The target is a DUF302 domain-containing protein from Caldilineaceae.

Target sequence: MDVASFIEETLLGLAGIPQIVDSMVNVEGPVADGFGFVDDALYLRFYFNERTGTTAFALIQSDERVWGIDCDNRRGWHLHPVDAAQRHEPSDPKTIGEIMGLIAAALEAIVSSAS

Starting nanobody, numbered sequentially: QVQLVESGGGSVQAGGSLRLSCAASGNTLSNMIMGWFRQAPGKEREGVAALIVKYGRAYYADSVKGRFTVSLDNAKNTVYLQMNSLKPEDTALYYCAAKNLNDPGGDSLFSGMDYWGQGTQVTVSA

The two are predicted to dock like this:
């Protein structure tokens, strides 16, 4: 996967998540990173390096990671679940579309618990 | 390499205002996240405001929302923190910090800062 494909698939996925009201992406060489904003306390942070394959998505609430999924050459794919975001659970490889589904589910859990 | 120098600290009474400046040198700020941090005596350093420079988007800690505003002067390569309605609890050493927008080491806007200033003291008396 290259940076252009990562961006296209990520932005398409974010557009389908109703809690995400704004997004931004930055590209520098082989690296794409960006944000999907939910509100003034909760946002998605994402990163992709096409040279290394490093991929990360994290939901940040009040300056703490409350959910994440990432992949690097050392550990492979792993999950930081909503109830234990500091824990590294091994995960199967995910497509960007599958990750968008996981983000939507995590956001439903986080936003619904605030009501 | 980026070097950051803060200024504008001082003493004010509660309800007063101060504007801190963070002058950057050595690199442009266009691909950076700029942060303001503070550390009160006996407390851990905490993030108070961050600016995604390329997009002009700011983020604030709950304790300062509505009172503090971060801004940028591109021509001077300088980030400002406007602090209004100051409270004694805002008393701290204030730091400017920066990281590259594409830094894989930070998940939050306030984590993984690569460059730090020396700090400027703000004292708010009752």
């Amino acid at each position: 996967m290259d940076v252009a494909s990562f961006i296209e698939e990520t932005l398409l996925g974010l557009a389908g998540i109703p809690q995400i009201v704004d997004s931004m992406v930055n590209v520098e060489g082989p690296v794409a990173d960006g944000f999907g904003f939910v509100d003034d306390a909760l946002y998605l942070r994402f990163y992709f390096n096409e040279r290394t394959g490093t991929t990360a998505f994290a939901l940040i609430q009040s300056d703490e990671r409350v959910w994440g999924i990432d992949c690097d050459n050392r550990r492979g794919w792993h999950l930081h679940p909503v109830d234990a975001a500091q824990r590294h659970e091994p995960s199967d490889p995910k497509t960007i579309g599958e990750i968008m589904g996981l983000i939507a589910a995590a956001l439903e859990a986080i936003v619904s618990s605030a009501s | 390499q980026v070097q950051l120098v803060e200024s504008g600290g001082g003493s004010v009474q509660a309800g007063g205002s101060l504007r801190l400046s963070c002058a950057a040198s050595g690199n442009t700020l266009s691909n950076m996240i700029m942060g303001w941090f503070r550390q009160a005596p006996g407390k851990e350093r905490e993030g108070v405001a961050a600016l995604i420079v390329k997009y002009g988007r700011a983020y604030y800690a709950d304790s300062v929302k509505g009172r503090f505003t971060v801004s940028l002067d591109n021509a001077k390569n300088t980030v400002y923190l406007q602090m209004n309605s100051l409270k004694p609890e805002d008393t701290a050493l204030y730091y400017c910090a920066a990281k590259n927008l594409n830094d894989p080491g930070g998940d939050s806007l306030f984590s993984g800062m690569d460059y730090w200033g020396q700090g400027t003291q703000v004292t708010v008396s009752a």

All structures and effects on binding described here are computed predictions, not measurements.

Q: Round 1 tries Arg57→Leu in the binder's CDR2 loop and Asp107→Trp in CDR3. The starting design has no reliable placement on the target, so neither old residue has known partners. Is predicted binding better afterward, or not?

A: Not. It's worse. The variant cannot be placed reliably either, so contacts offer no explanation.

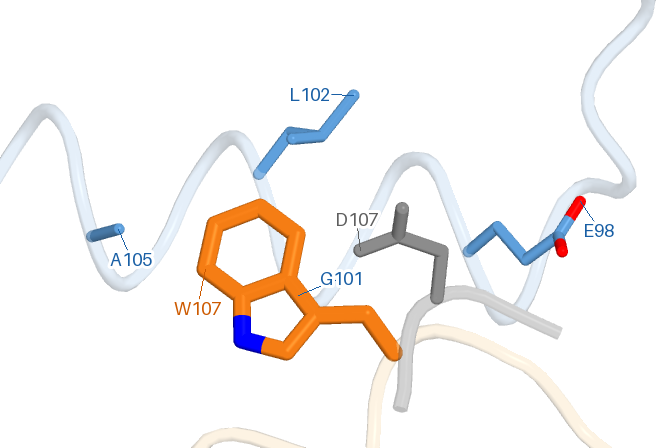
Asp107→Trp near target Glu98, Leu102 and Ala105, with the old binder laid onto the new pose, the old side chain gray, the new one orange and target residues blue. Here and below, any dashes link polar atoms that lie close in one sampled model; the description keeps to bonds found in a majority of the models.

Q: Round 2 combines Tyr55→Met, Arg57→Ile and Tyr59→Met in CDR2 with Pro104→Ala in CDR3, all at positions without known contacts. Does this make a better binder in the model?

A: No, a worse one. Its position stays uncertain, and no single mutation can be blamed.

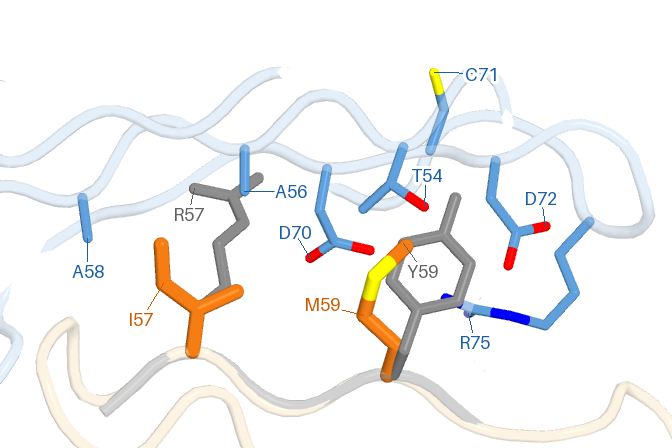
Tyr59→Met and Arg57→Ile near target Thr54, Ala56, Asp70 and Arg75, with the old binder overlaid on the new pose.

Q: Round 3 makes Leu101→Gly and Gly106→Glu in CDR3, again with no known partners beforehand. Does the modelled association become less stable?

A: Yes, it does. Without a trustworthy complex, the cause remains open.

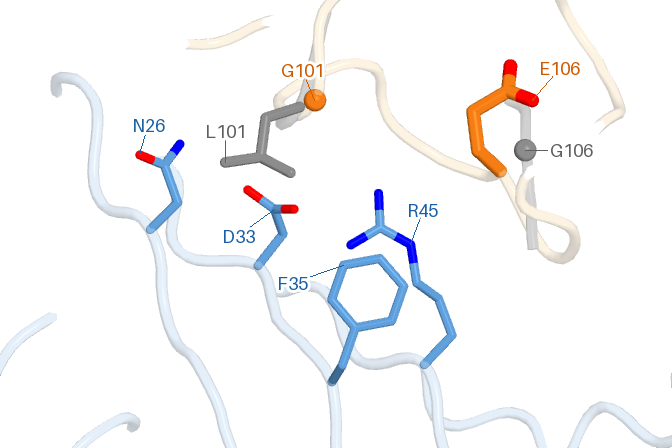
Leu101→Gly and Gly106→Glu with target Asn26, Asp33, Phe35 and Arg45.

Q: Round 4 pairs Tyr59→Met in CDR2 with Asn102→Tyr in CDR3, where the old contacts are also unknown. Is computed binding better, or not?

A: Not better; about unchanged. No convincing binding mode emerges, and the starting design remains the current lead.

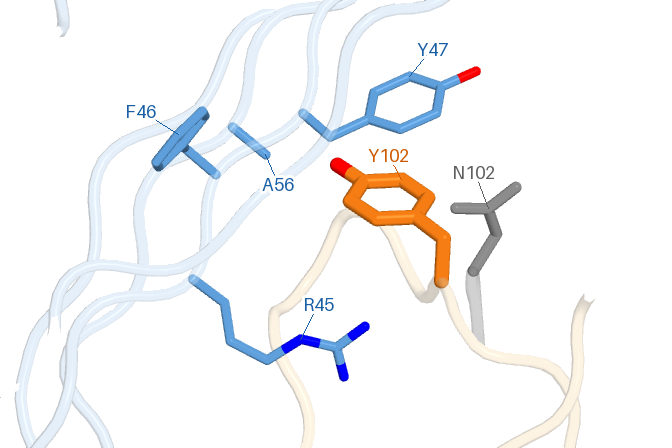
Asn102→Tyr near target Arg45, Phe46, Tyr47 and Ala56, with the old binder overlaid on the new pose.

Q: Round 5 brings Asn100→Arg, Asp107→Glu, Ser108→Thr and Ser111→Gly to CDR3, replacing residues with no established partners. Is this predicted to be a better binder?

A: Yes, a far better one, and it becomes the current lead. The nanobody now has a defined place against the target's strands. Binder Arg100 forms a salt bridge with target Glu28. Binder Glu107 lies against target Ala58 and pairs with target Arg65, while binder Thr108 rests on the target's Ile60, Asp63 and Glu64. Binder Gly111 makes no lasting contact. Matched charges and added packing probably anchor the loop, though the mutations share the credit.

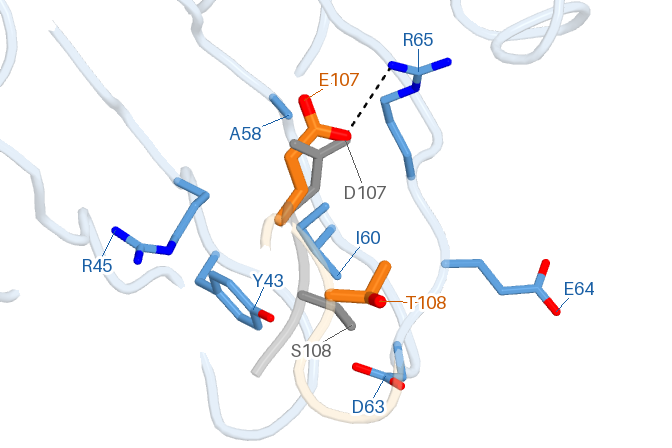
Ser108→Thr and Asp107→Glu with target Ala58, Ile60, Asp63, Glu64 and Arg65.

Q: Round 6 tests Tyr55→Phe and Gly106→Glu. The tyrosine sits against target Met24 and Phe35, and the glycine grazes target Arg45. Do the mutations make the predicted association less stable?

A: Yes, much less stable, and the binder loses its defined placement. Glutamate might seem to suit a nearby arginine, but the loop may need glycine's small size or backbone freedom. This round alone cannot separate that from the loss of tyrosine's hydroxyl.

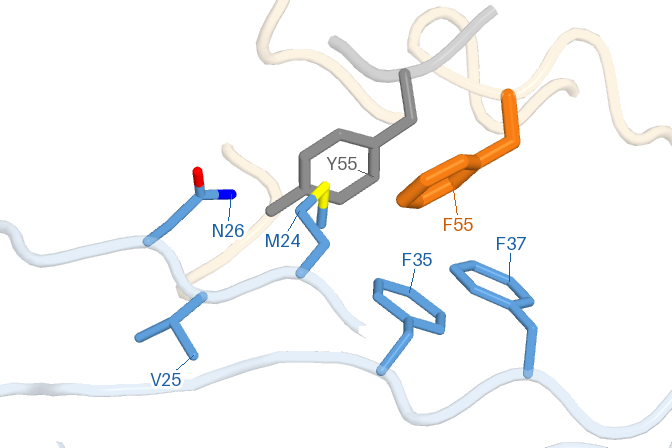
Tyr55→Phe with target Met24, Val25, Asn26, Phe35 and Phe37.

Q: Round 7 applies the reversions Glu107→Asp and Thr108→Ser. The glutamate meets target Ala58 and Arg65, and the threonine meets target Ile60, Asp63 and Glu64. Is modelled binding better, or not?

A: Not. It's far worse. Binder Asp107 only brushes target Arg45 and Ile60, and Ser108 keeps just target Asp63. New hydrogen bonds, from binder Asn102 to target Asn26 and from binder Leu109's backbone to target Tyr43, do not compensate. Aspartate is probably too short for the salt bridge, and serine lacks threonine's methyl group for packing.

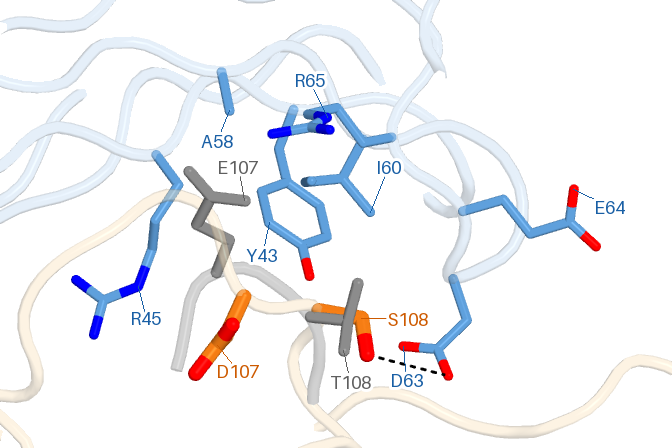
Glu107→Asp and Thr108→Ser with target Arg45, Ala58, Ile60, Asp63 and Arg65.

Q: Round 8 introduces Arg57→Ile and, in CDR3, Leu109→Val. The arginine forms a salt bridge with target Asp22 and leans on target Phe37, while the leucine's backbone hydrogen-bonds to target Asp63. Is the result expected to be a better binder?

A: No, a far worse one, with no dependable placement. Isoleucine cannot keep the charge pair, and the shorter, beta-branched valine may disturb the loop. Either could be responsible.

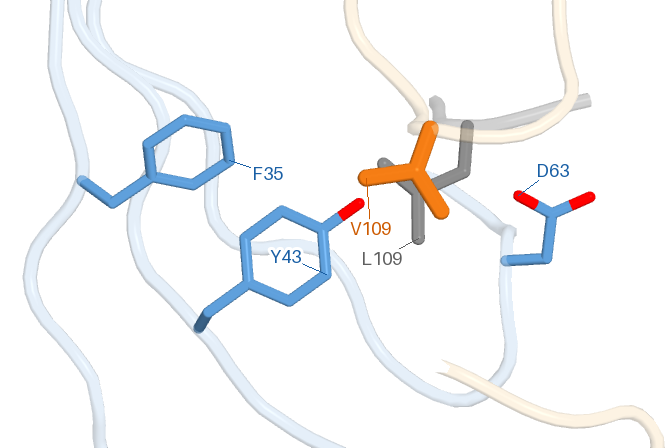
Leu109→Val with target Phe35, Tyr43 and Asp63.

Q: Round 9 joins Met32→Tyr in CDR1 with Tyr55→Phe. The methionine has no persistent partner, and binder Tyr55 touches target Met24 and Phe35. Does the computed association become less stable?

A: No, it becomes more stable, and both mutations enter the current lead. Binder Tyr32 also lacks a steady partner, while Phe55 lies against target Met24, Val25, Asn26 and Phe35. A ring without a hydroxyl may suit this largely nonpolar patch, although an indirect effect of Tyr32 is possible. Gly106→Glu now looks the likelier culprit in round 6.

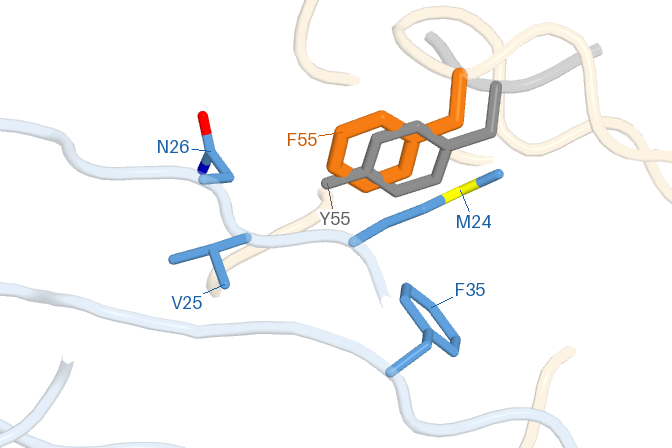
Tyr55→Phe with target Met24, Val25, Asn26 and Phe35.

Q: Round 10 makes Arg100→Val and Asn102→Pro. Both old residues engage target Glu28, arginine by a salt bridge and asparagine by a hydrogen bond. Is predicted binding better, or not?

A: Not. It's much worse. Binder Val100 has no stable contact, and Pro102 rests against target Glu28, Val31 and Asp33 without the hydrogen bond. Elsewhere, binder Asp103 gains bonds to target Asp33 and Arg45, but binder Lys54 loses target Asn26, and binder Leu101 loses target Phe35 and Arg45. Depriving the acidic Glu28 of these polar partners is a plausible cost.

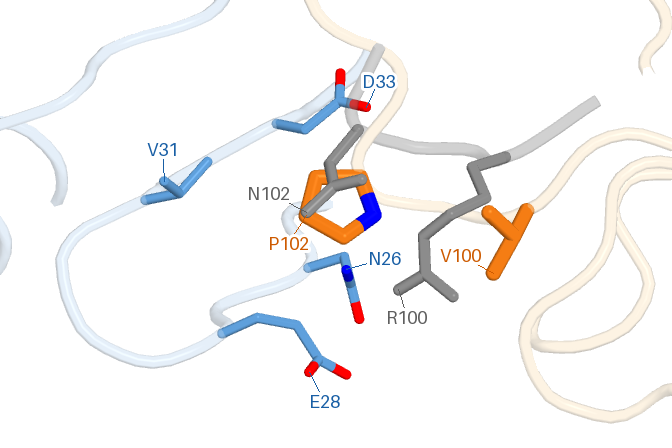
Asn102→Pro and Arg100→Val with target Asn26, Glu28, Val31 and Asp33.

Q: Round 11 changes the same partners of target Glu28 through Arg100→Lys and Asn102→His. Does that make a better binder in the prediction?

A: No, a far worse one. Binder Lys100 keeps the charge but holds no steady contact. Binder His102 hydrogen-bonds to target Asn26, Glu28 and Asp33 and touches target Val31, yet that is not enough. Arginine's reach and broad guanidinium group may be needed, or histidine's bulk may strain the fit.

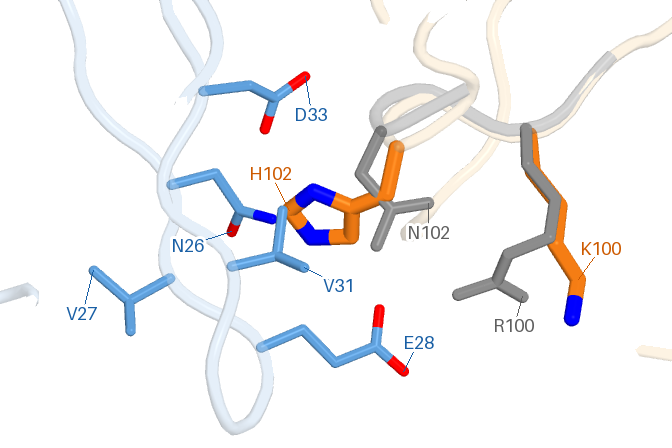
Asn102→His and Arg100→Lys with target Asn26, Glu28, Val31 and Asp33.

Q: Round 12 combines Met34→Val in CDR1 with Arg100→Val, Asn102→Ala and Phe110→Leu in CDR3. The methionine has no regular target contact, the arginine and asparagine hold target Glu28, and the phenylalanine meets target Asp63 through packing and a backbone hydrogen bond. Is the modelled association less stable?

A: Yes, by a wide margin, and the binder can no longer be placed with confidence. Losing the bonds to target Glu28 is a reasonable suspect, but the other mutations may contribute.

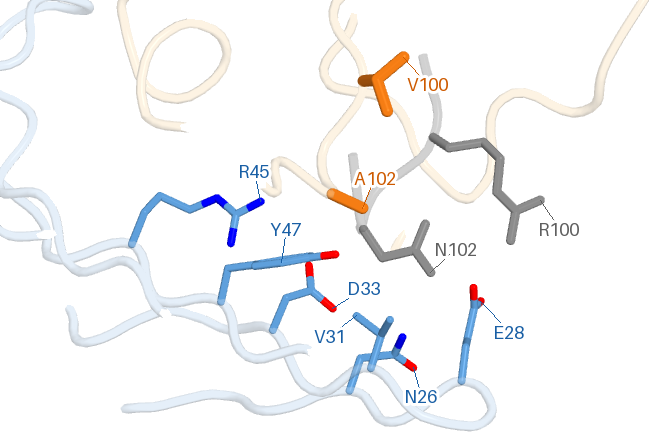
Asn102→Ala and Arg100→Val with target Asn26, Glu28, Val31, Asp33, Arg45 and Tyr47.

Q: Round 13 tries Asp103→Thr and Phe110→Leu in CDR3. The aspartate has no consistent partner, and the phenylalanine contacts target Asp63. Is computed binding better, or not?

A: Better, yes, and this becomes the current lead. Binder Thr103 skims target Tyr47, while Leu110 preserves both the packing and the backbone bond with target Asp63. Binder Asn102 trades its hydrogen bond with target Glu28 for packing there and bonds to target Asn26, and binder Leu101 loses its backbone bond to target Arg45. The mutated residues' own contacts explain little, so the gain may come from the loop resettling.

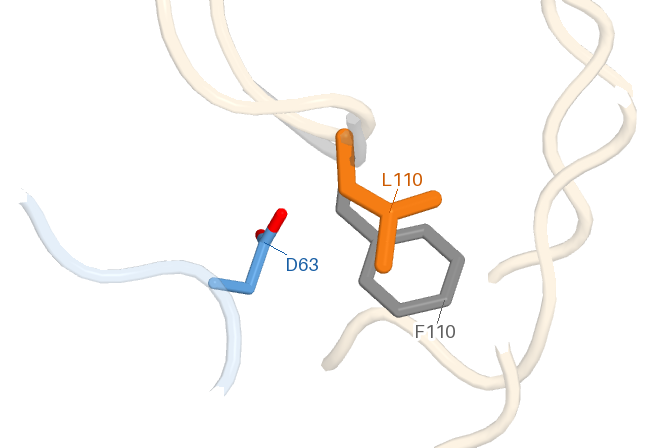
Phe110→Leu with target Asp63.

Q: Round 14 applies Glu107→Asp and Thr108→Ser to this lead. The glutamate touches target Ala58, pairs with target Arg65, bonds through its backbone to target Arg45 and lies near the like-charged target Asp70. The threonine touches target Ile60, Asp63 and Glu64. Do the mutations make a better binder in the model?

A: No, a much worse one, whose position becomes uncertain. As in round 7, the smaller side chains probably sacrifice reach and packing.

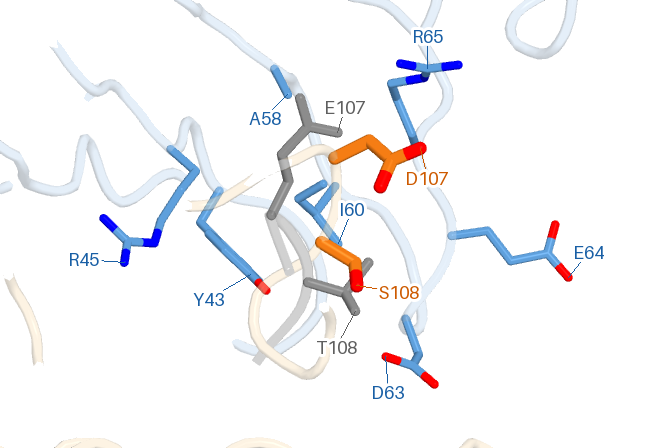
Glu107→Asp and Thr108→Ser with target Ala58, Ile60, Asp63, Glu64 and Arg65.

Q: Round 15 makes Phe55→Val and Tyr59→Ser in CDR2. The phenylalanine rests on target Met24 and Val25, and the tyrosine on target loop residues Ser62 and Asp63. Does the predicted association become less stable?

A: Yes, far less stable, with no reliable complex to inspect. Small side chains probably cannot cover the surfaces the rings did, though the two losses cannot be told apart.

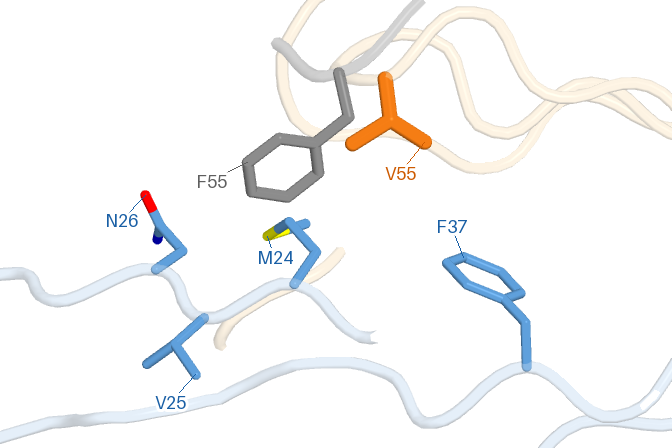
Phe55→Val with target Met24, Val25, Asn26 and Phe37.

The best design overall comes from round 13 and is predicted to bind far better than the start, with a confidently modelled interface. It carries Met32→Tyr, Tyr55→Phe, Asn100→Arg, Asp103→Thr, Asp107→Glu, Ser108→Thr, Phe110→Leu and Ser111→Gly.

Final sequence: QVQLVESGGGSVQAGGSLRLSCAASGNTLSNYIMGWFRQAPGKEREGVAALIVKFGRAYYADSVKGRFTVSLDNAKNTVYLQMNSLKPEDTALYYCAAKRLNTPGGETLLGGMDYWGQGTQVTVSA

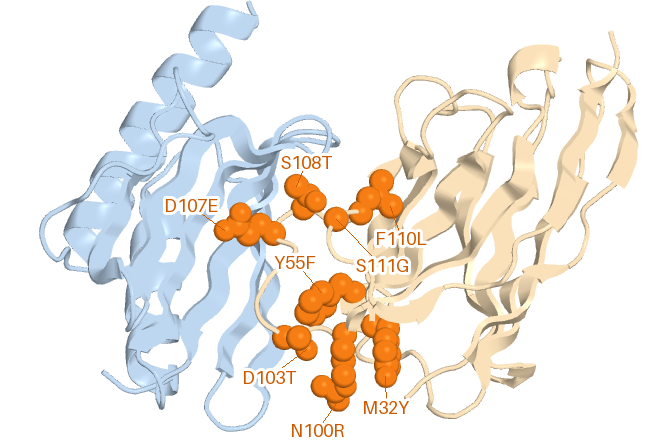
The whole final complex, with the target pale blue, the binder pale orange and side chains that differ from the start as orange spheres.

The predictions favor a binder whose CDR3 reaches the target's charges with long side chains: Arg100 for target Glu28 and Glu107 for target Arg65. They also favor threonine at binder position 108 against target Ile60, and a compact, polar Asn102 bonding around target Asn26 and Asp33. Binder Leu101 and Leu109 supply nonpolar cover for target Phe35, while the backbone at binder positions 109 and 110 holds target Asp63. In CDR2, the preference is for aromatic rings at 55 and 59, over target Met24 and the Ser62–Asp63 loop respectively, and for Arg57 opposite target Asp22.

The predictions argue against shortening binder residues 107 and 108 together, replacing the Arg100 and Asn102 pair, shrinking both CDR2 rings, combining Ile57 with Val109, or putting glutamate at 106. Every mutation is tested alongside others, so each preference for a single position remains an inference.